Designing a minibinder for a Campylobacter tetratricopeptide repeat protein

The target is a tetratricopeptide repeat protein from an uncultured Campylobacter species, or possibly one domain of it. The site is a helical surface with hydrophobic, polar and acidic patches. All structures and binding effects here come from computation rather than measurement.

Target sequence: MKKMILALVLLGYAAFGGLGTKIDEIICEAGHADSCASSAASYLKEAERSDNLTPEIDLGKAAEFLGKACAGKHKASCLQLGMMYQEGKGTKQDMAQAAQLYKKSCDGIGGEWTACGLYAEYQIGIEEMQEAALYYEKACRLGDWARLGTTDEKVGDIVNHLCEASESLKSFRPKESAAQRLLRDAARS

Starting binder, 67 residues: MKKLSPEAKAALKKVKKAQKAYQKAVKELVKGGGKDPELQEKVEKAKGLFKYHVTAFRFILKMDAKQ

Here is the predicted structure of the unmutated complex.
Amino acid sequence: MKKMILALVLLGYAAFGGLGTKIDEIICEAGHADSCASSAASYLKEAERSDNLTPEIDLGKAAEFLGKACAGKHKASCLQLGMMYQEGKGTKQDMAQAAQLYKKSCDGIGGEWTACGLYAEYQIGIEEMQEAALYYEKACRLGDWARLGTTDEKVGDIVNHLCEASESLKSFRPKESAAQRLLRDAARS
Amino acid sequence: MKKLSPEAKAALKKVKKAQKAYQKAVKELVKGGGKDPELQEKVEKAKGLFKYHVTAFRFILKMDAKQ
């Protein structure tokens, strides 16, 4: 009986969005990265309201929850937080911190292709040509997959640029060994 | 007549600088007989940087034209 009443109250608040934010925050504090990302999204939406007189407070909360989501390996949240550091939204502007977040969003399985590109462009700006070349290659490879799911010309233009940058800088990448080449060729069959 | 954006002007300056560096690296390689592996690598890297800046300049022009 008590559990059903609580569930109905929580469902009612979830319908209005306010208690849904509180539920996501509670679940986030229990260590669930997806709920941290949902909490951040709610604060970002709140910061965008035209009647919000203190959007910086909501942006600060969004950055906090994105940090927790990113620590839990939620890669889209790493990308979003990186863009906030780059722009100084809800945080002090910090390009080095943004780059580290872009790298976290790019690395590993399920990496965000746009984060790989942003990290590569940062590395160009600090003249780290080998690192830039490696991450342009990954950005191109993941971006080619991403454009298969869209006809958006802007996505195609950006991916084409990433792939041209990767090819232009290929001499900066370490040479692939014969064993690495054999493993790559075997994986394609 | 119009007009490179400030970003396009900066990118074009980098293209011209990279072109000169590439031409210089090629001249050094040729003076040494064309076979020095260190100079060959310098030429390949200078060529790559020149191409990179050209692609960056073209991309900026494309984005400027869409605004």

Residues numbered above 100 belong to the target, and all others to the binder, which presents its second helix. Lys45 rests on Phe172 and Leu49 on Met129. Tyr52 nestles among Ile124, Tyr136, Ala165 and Leu169, hydrogen-bonding to Tyr136. Thr55 meets Glu164, Phe59 lies against Ile158 and His161, and Lys62 and Lys66 form salt bridges with Asp157. Each step mutates the best design so far, called the parent sequence.

Step 1. Does Ala56 to Thr improve binding over the parent sequence? Prediction: yes, it improves. Both side chains only graze His161 from the second helix. Threonine adds a methyl and a hydroxyl, but no new contact explains the gain. Thr56 is carried forward.

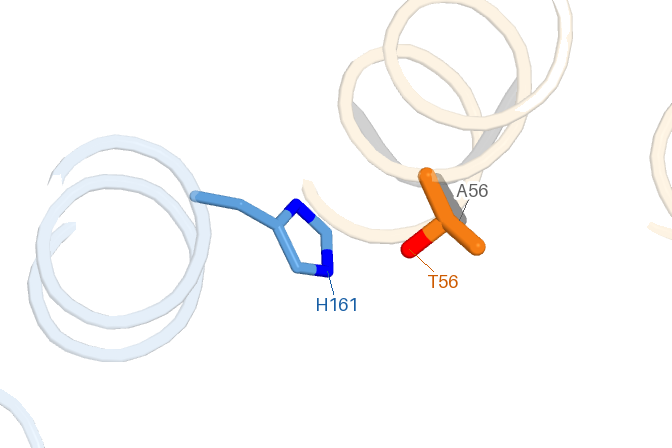
Ala56 to Thr beside His161, with the old side chain gray, the new one orange and target residues blue. Dashes in these pictures mark polar contacts in a single prediction; the text goes by what most predictions agree on, which may be fewer bonds.

Step 2. Should Leu12 to Gln with Thr55 to Ala weaken binding? Prediction: no, it stays about the same. Position 12, in the first helix, makes no lasting target contact. Alanine still reaches Glu164, suggesting that threonine's hydroxyl is dispensable, while Leu49 loses Met129. The parent sequence stays.

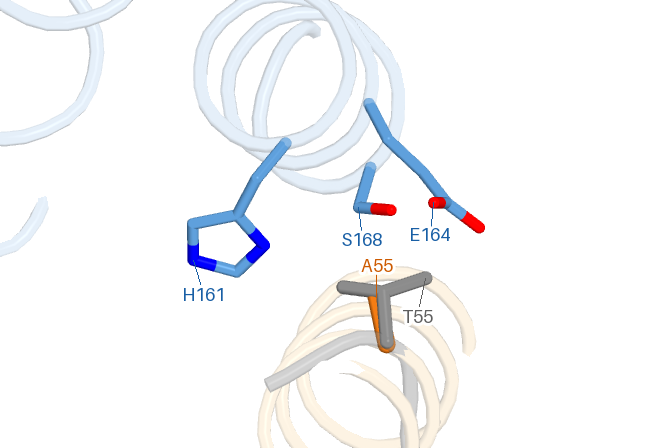
Thr55 to Ala near His161, Glu164 and Ser168.

Step 3. What happens with Glu44 to Tyr, Lys45 to Arg, Phe59 to Val and Lys62 to Arg? Prediction: binding likely falls sharply, and no reliable complex emerges. Valine may be too small to cover Asp157, Ile158 and His161 as Phe59 does, but the other mutations could contribute. We keep none.

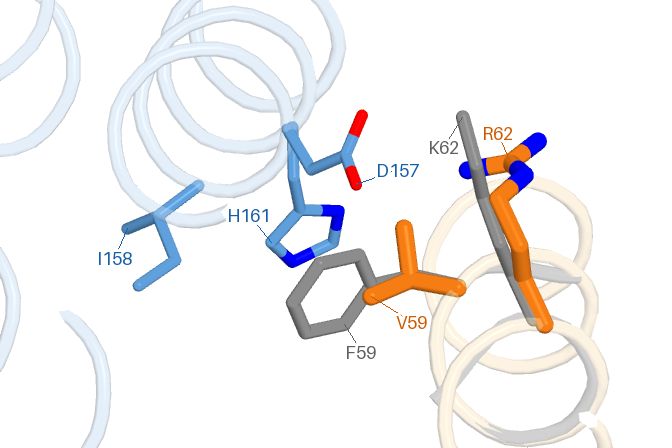
Phe59 to Val and Lys62 to Arg, overlaid on the parent's pose near Asp157, Ile158 and His161.

Step 4. Do Lys45 to Arg, Thr56 to Val, Lys62 to Phe and Lys66 to Glu improve binding? Prediction: no, it declines greatly, leaving the binder's placement uncertain. In the parent sequence, Lys62 pairs with Asp157, and Lys66 with Glu153 and Asp157. Removing one positive charge and reversing the other plausibly turns attraction into repulsion. The set is dropped.

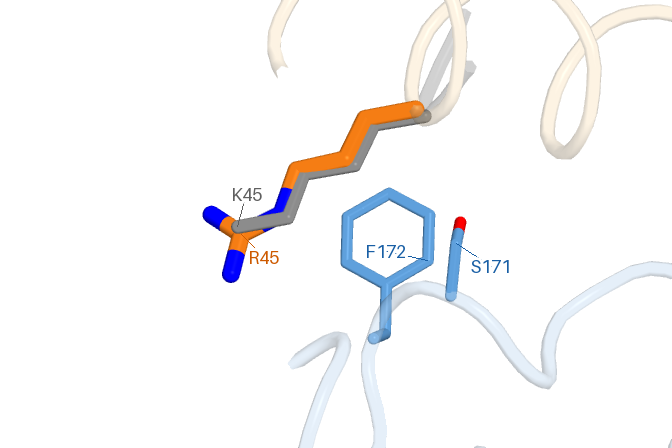
Lys45 to Arg beside Ser171 and Phe172.

Step 5. Should Lys45 to Arg with Leu49 to Ala bind worse? Prediction: yes, worse than the parent sequence. Arginine keeps lysine's contacts with Ser171 and Phe172 and adds a hydrogen bond to the Ser171 backbone. Alanine merely brushes Met129, Leu169 and Phe172, so lost hydrophobic bulk may outweigh that bond. The pair is discarded.

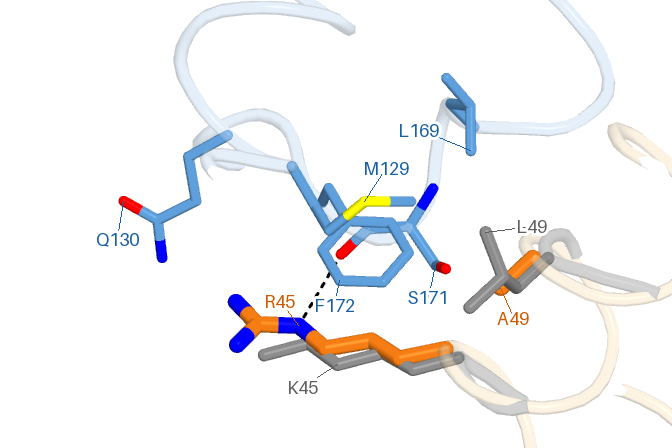
Lys45 to Arg and Leu49 to Ala near Met129, Leu169, Ser171 and Phe172.

Step 6. What follows from Lys27 to Ala, Glu41 to Leu, Lys45 to Arg and Thr55 to Ala? Prediction: binding likely goes up. Arg45 again bonds to the Ser171 backbone, and Leu41 newly skims Ser171. Position 27, in the first helix, stays clear of the target. Ala55 only brushes His161 and Glu164, and Leu49 loses Met129. No single mutation can claim the gain, and all four are carried forward.

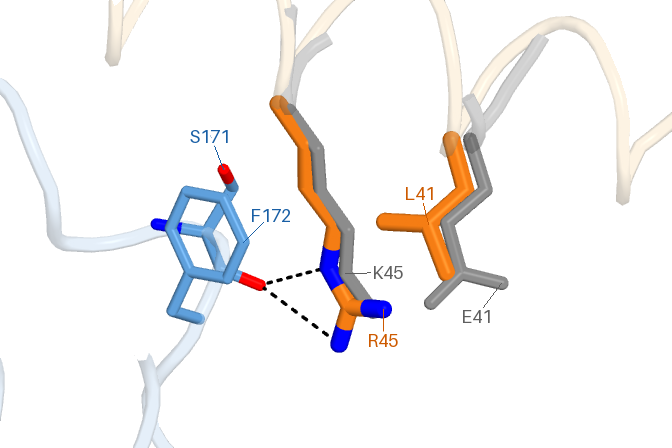
Lys45 to Arg and Glu41 to Leu beside Ser171 and Phe172.

Step 7. Do Met1 to Gln and Gln40 to Lys improve on the parent sequence? Prediction: yes, binding improves. Neither the terminal loop position nor position 40 in the second helix touches the target steadily, before or after, so contacts offer no explanation. Both mutations are kept.

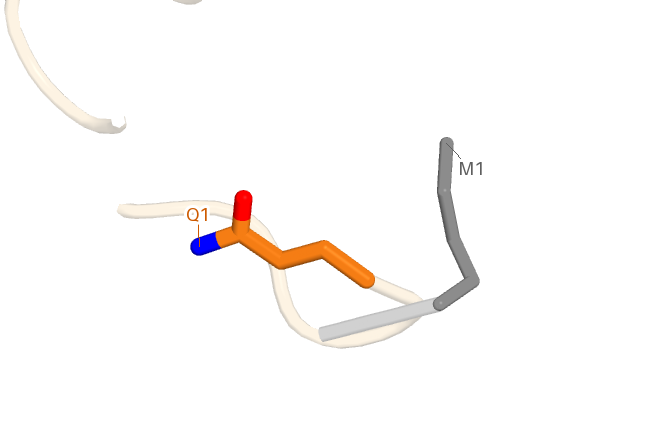
Met1 to Gln, with no target residue near enough to draw.

Step 8. Should Glu44 to Asn, Lys51 to Gln, Tyr52 to Ile and Met63 to His bind worse? Prediction: yes, far worse, with no dependable binding arrangement. Isoleucine lacks the ring and hydroxyl with which Tyr52 fills its pocket and bonds to Tyr136. That is a plausible cause, though Met63's contact with Asp157 and light touches on Ser171 and Ser168 are also at stake. None is kept.

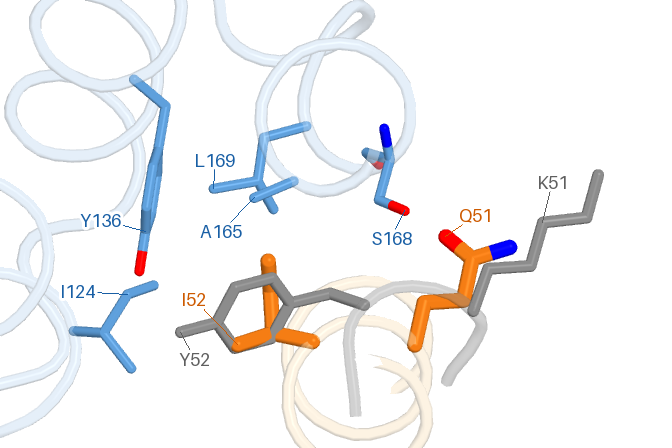
Tyr52 to Ile and Lys51 to Gln among Ile124, Tyr136, Ala165, Ser168 and Leu169.

Step 9. What happens with Arg45 to Lys, Phe59 to Glu, Lys62 to Leu and Lys66 to Ala? Prediction: binding likely drops steeply, and the model cannot place the binder reliably. Both lysines serving the acidic patch disappear, while a negative charge replaces the ring next to Asp157. Each change could hurt, and we leave the set behind.

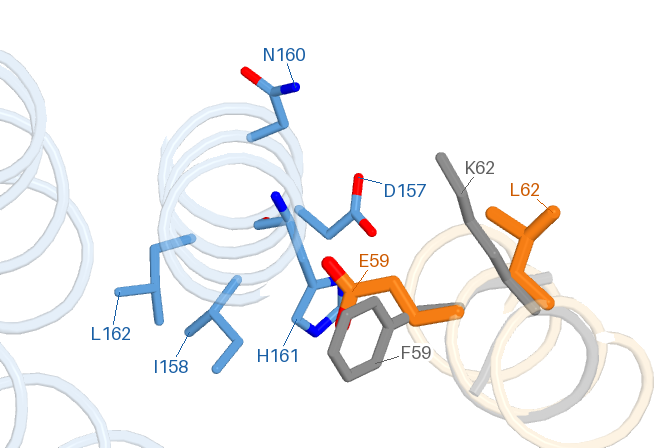
Phe59 to Glu and Lys62 to Leu, overlaid on the parent's pose near Asp157, Ile158 and His161.

Step 10. Does Glu44 to Leu improve binding? Prediction: no, it declines greatly, with no trustworthy complex. Glu44 only grazes Ser171, so its contacts do not explain such a loss. This lone mutation also complicates steps 3 and 8, where replacing Glu44 might have been enough. Glu44 stays.

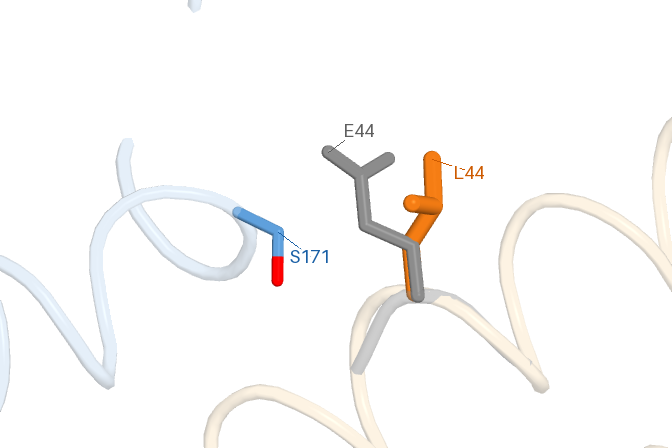
Glu44 to Leu, overlaid on the parent's pose beside Ser171.

Step 11. Should Gln1 to Met, Glu7 to Lys, Leu41 to Glu and Ala55 to Val bind worse? Prediction: yes, worse than the parent sequence. Positions 1 and 7 remain off the interface. Valine meets Glu164 as alanine now does, and Thr56 settles against His161. However, position 41 loses Ser171 and Arg45 no longer nestles against it, which may cost more. The parent sequence stands.

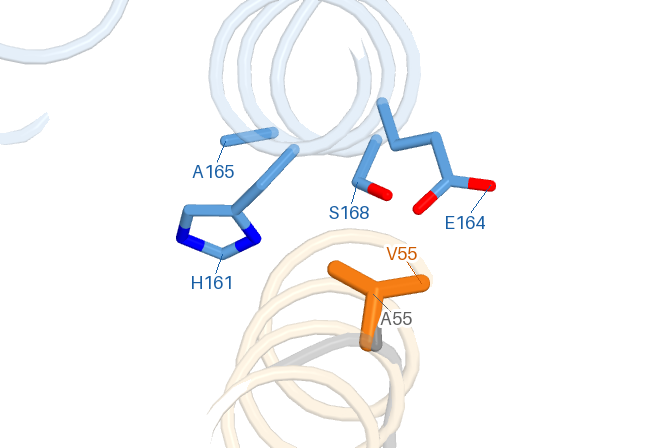
Ala55 to Val near His161, Glu164, Ala165 and Ser168.

Step 12. What comes of Arg45 to Gly with Met63 to Asn? Prediction: binding likely falls a long way, and the docking becomes uncertain. Glycine has no side chain to reach Ser171 or Phe172 and tends to loosen helices. Asparagine may also forfeit methionine's contact with Asp157. Neither is retained.

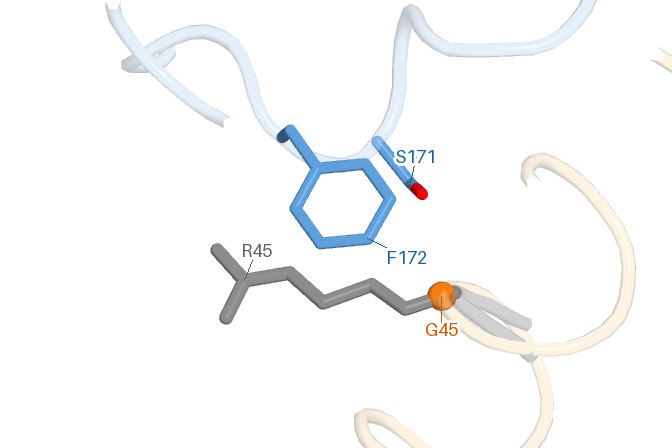
Arg45 to Gly, overlaid on the parent's pose beside Ser171 and Phe172.

Step 13. Do Arg45 to Ala and Tyr52 to Trp improve binding? Prediction: no, it declines sharply, without a convincing bound structure. Alanine suits a helix but cannot make arginine's hydrogen bond. Tryptophan is aromatic, yet bulkier than tyrosine and without its hydroxyl for Tyr136. Either could be responsible, and both are dropped.

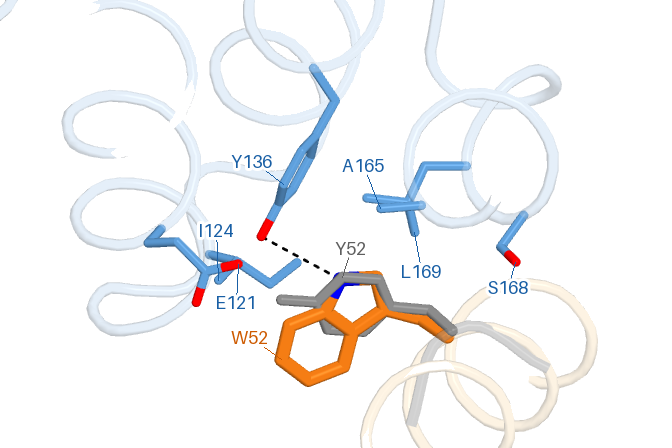
Tyr52 to Trp among Ile124, Tyr136, Ala165 and Leu169.

Step 14. Should Lys51 to Tyr bind worse? Prediction: yes, worse than the parent sequence. Both side chains just skim Ser168, but Ala55 now loses its hold on Glu164. The ring may shift the helix without earning a contact of its own. Lys51 stays.

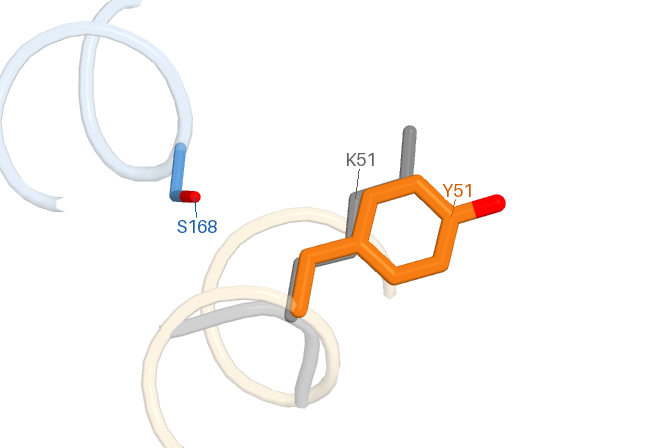
Lys51 to Tyr beside Ser168.

Step 15. What happens with Arg58 to Ser? Prediction: binding likely goes down. Arginine lightly touches Glu164, whereas serine falls short of the target. A long, positive side chain near this acid may help even without a salt bridge. Arg58 remains.

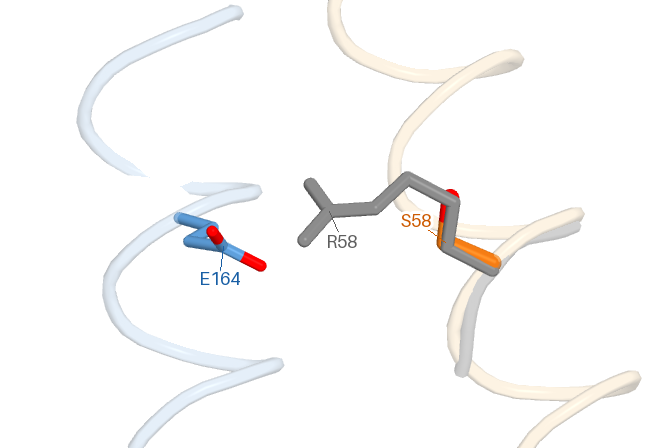
Arg58 to Ser beside Glu164.

Step 16. Do Gln1 to Met, Lys31 to Arg, Leu41 to Glu and Lys47 to Gln improve binding? Prediction: no, it declines greatly. Of these positions, only 41 touches the target, and losing its faint contact with Ser171 hardly explains so large a drop. Step 11 shares the reversions at 1 and 41, but neither is tested alone. We keep none.

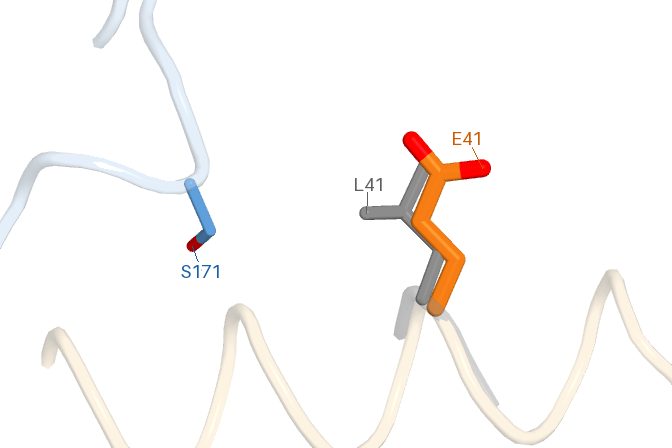
Leu41 to Glu near Ser171.

Step 17. Should Glu44 to Leu, Lys51 to Thr, Ala55 to Leu and Thr56 to Asn bind worse? Prediction: yes, far worse, with no credible placement. Leucine at 55 might crowd Glu164, but Glu44 to Leu already gives a large predicted loss alone, so we learn little about the others. The parent sequence is unchanged.

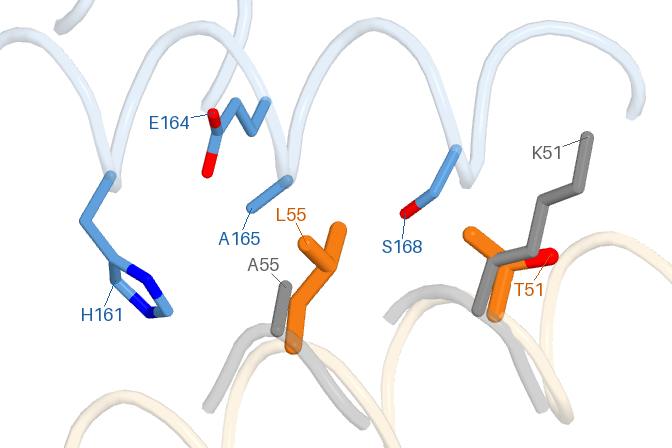
Ala55 to Leu and Lys51 to Thr near His161, Glu164, Ala165 and Ser168.

The best design comes from step 7 and is predicted to bind far better than the start, through a confidently modelled interface. It carries Met1 to Gln, Lys27 to Ala, Gln40 to Lys, Glu41 to Leu, Lys45 to Arg, Thr55 to Ala and Ala56 to Thr.

Final binder: QKKLSPEAKAALKKVKKAQKAYQKAVAELVKGGGKDPELKLKVERAKGLFKYHVATFRFILKMDAKQ

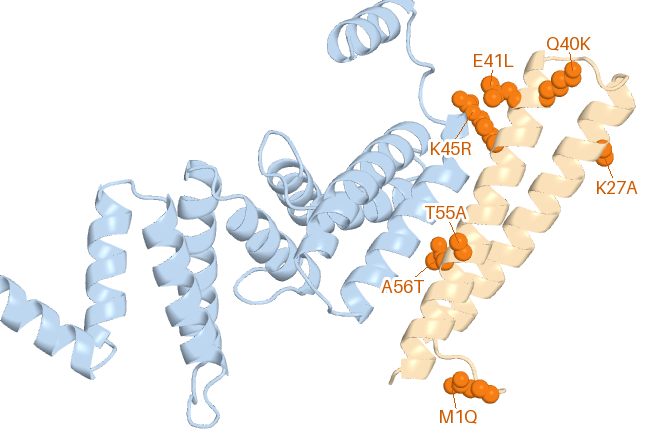
The final complex, with the target pale blue, the binder pale orange and side chains that differ from the start as orange spheres.

What does this target want? The predictions favor one helix carrying arginine at 45 for Ser171 and Phe172, tyrosine at 52 for the pocket around Tyr136, and phenylalanine at 59 over Ile158 and His161. Alanine suffices at 55 against Glu164. At the acidic end, they favor lysines at 62 and 66 for Asp157 and Glu153, with Met63 alongside. Most of these preferences are inferred from contacts and combined mutations.

Single mutations support Thr56, Glu44, Lys51 and Arg58, although each only skims the target. The predictions argue against leucine at 44, tyrosine at 51 and serine at 58. More tentatively, they advise against shrinking positions 45, 49 or 59, replacing Tyr52, or bringing negative charge toward the acidic patch.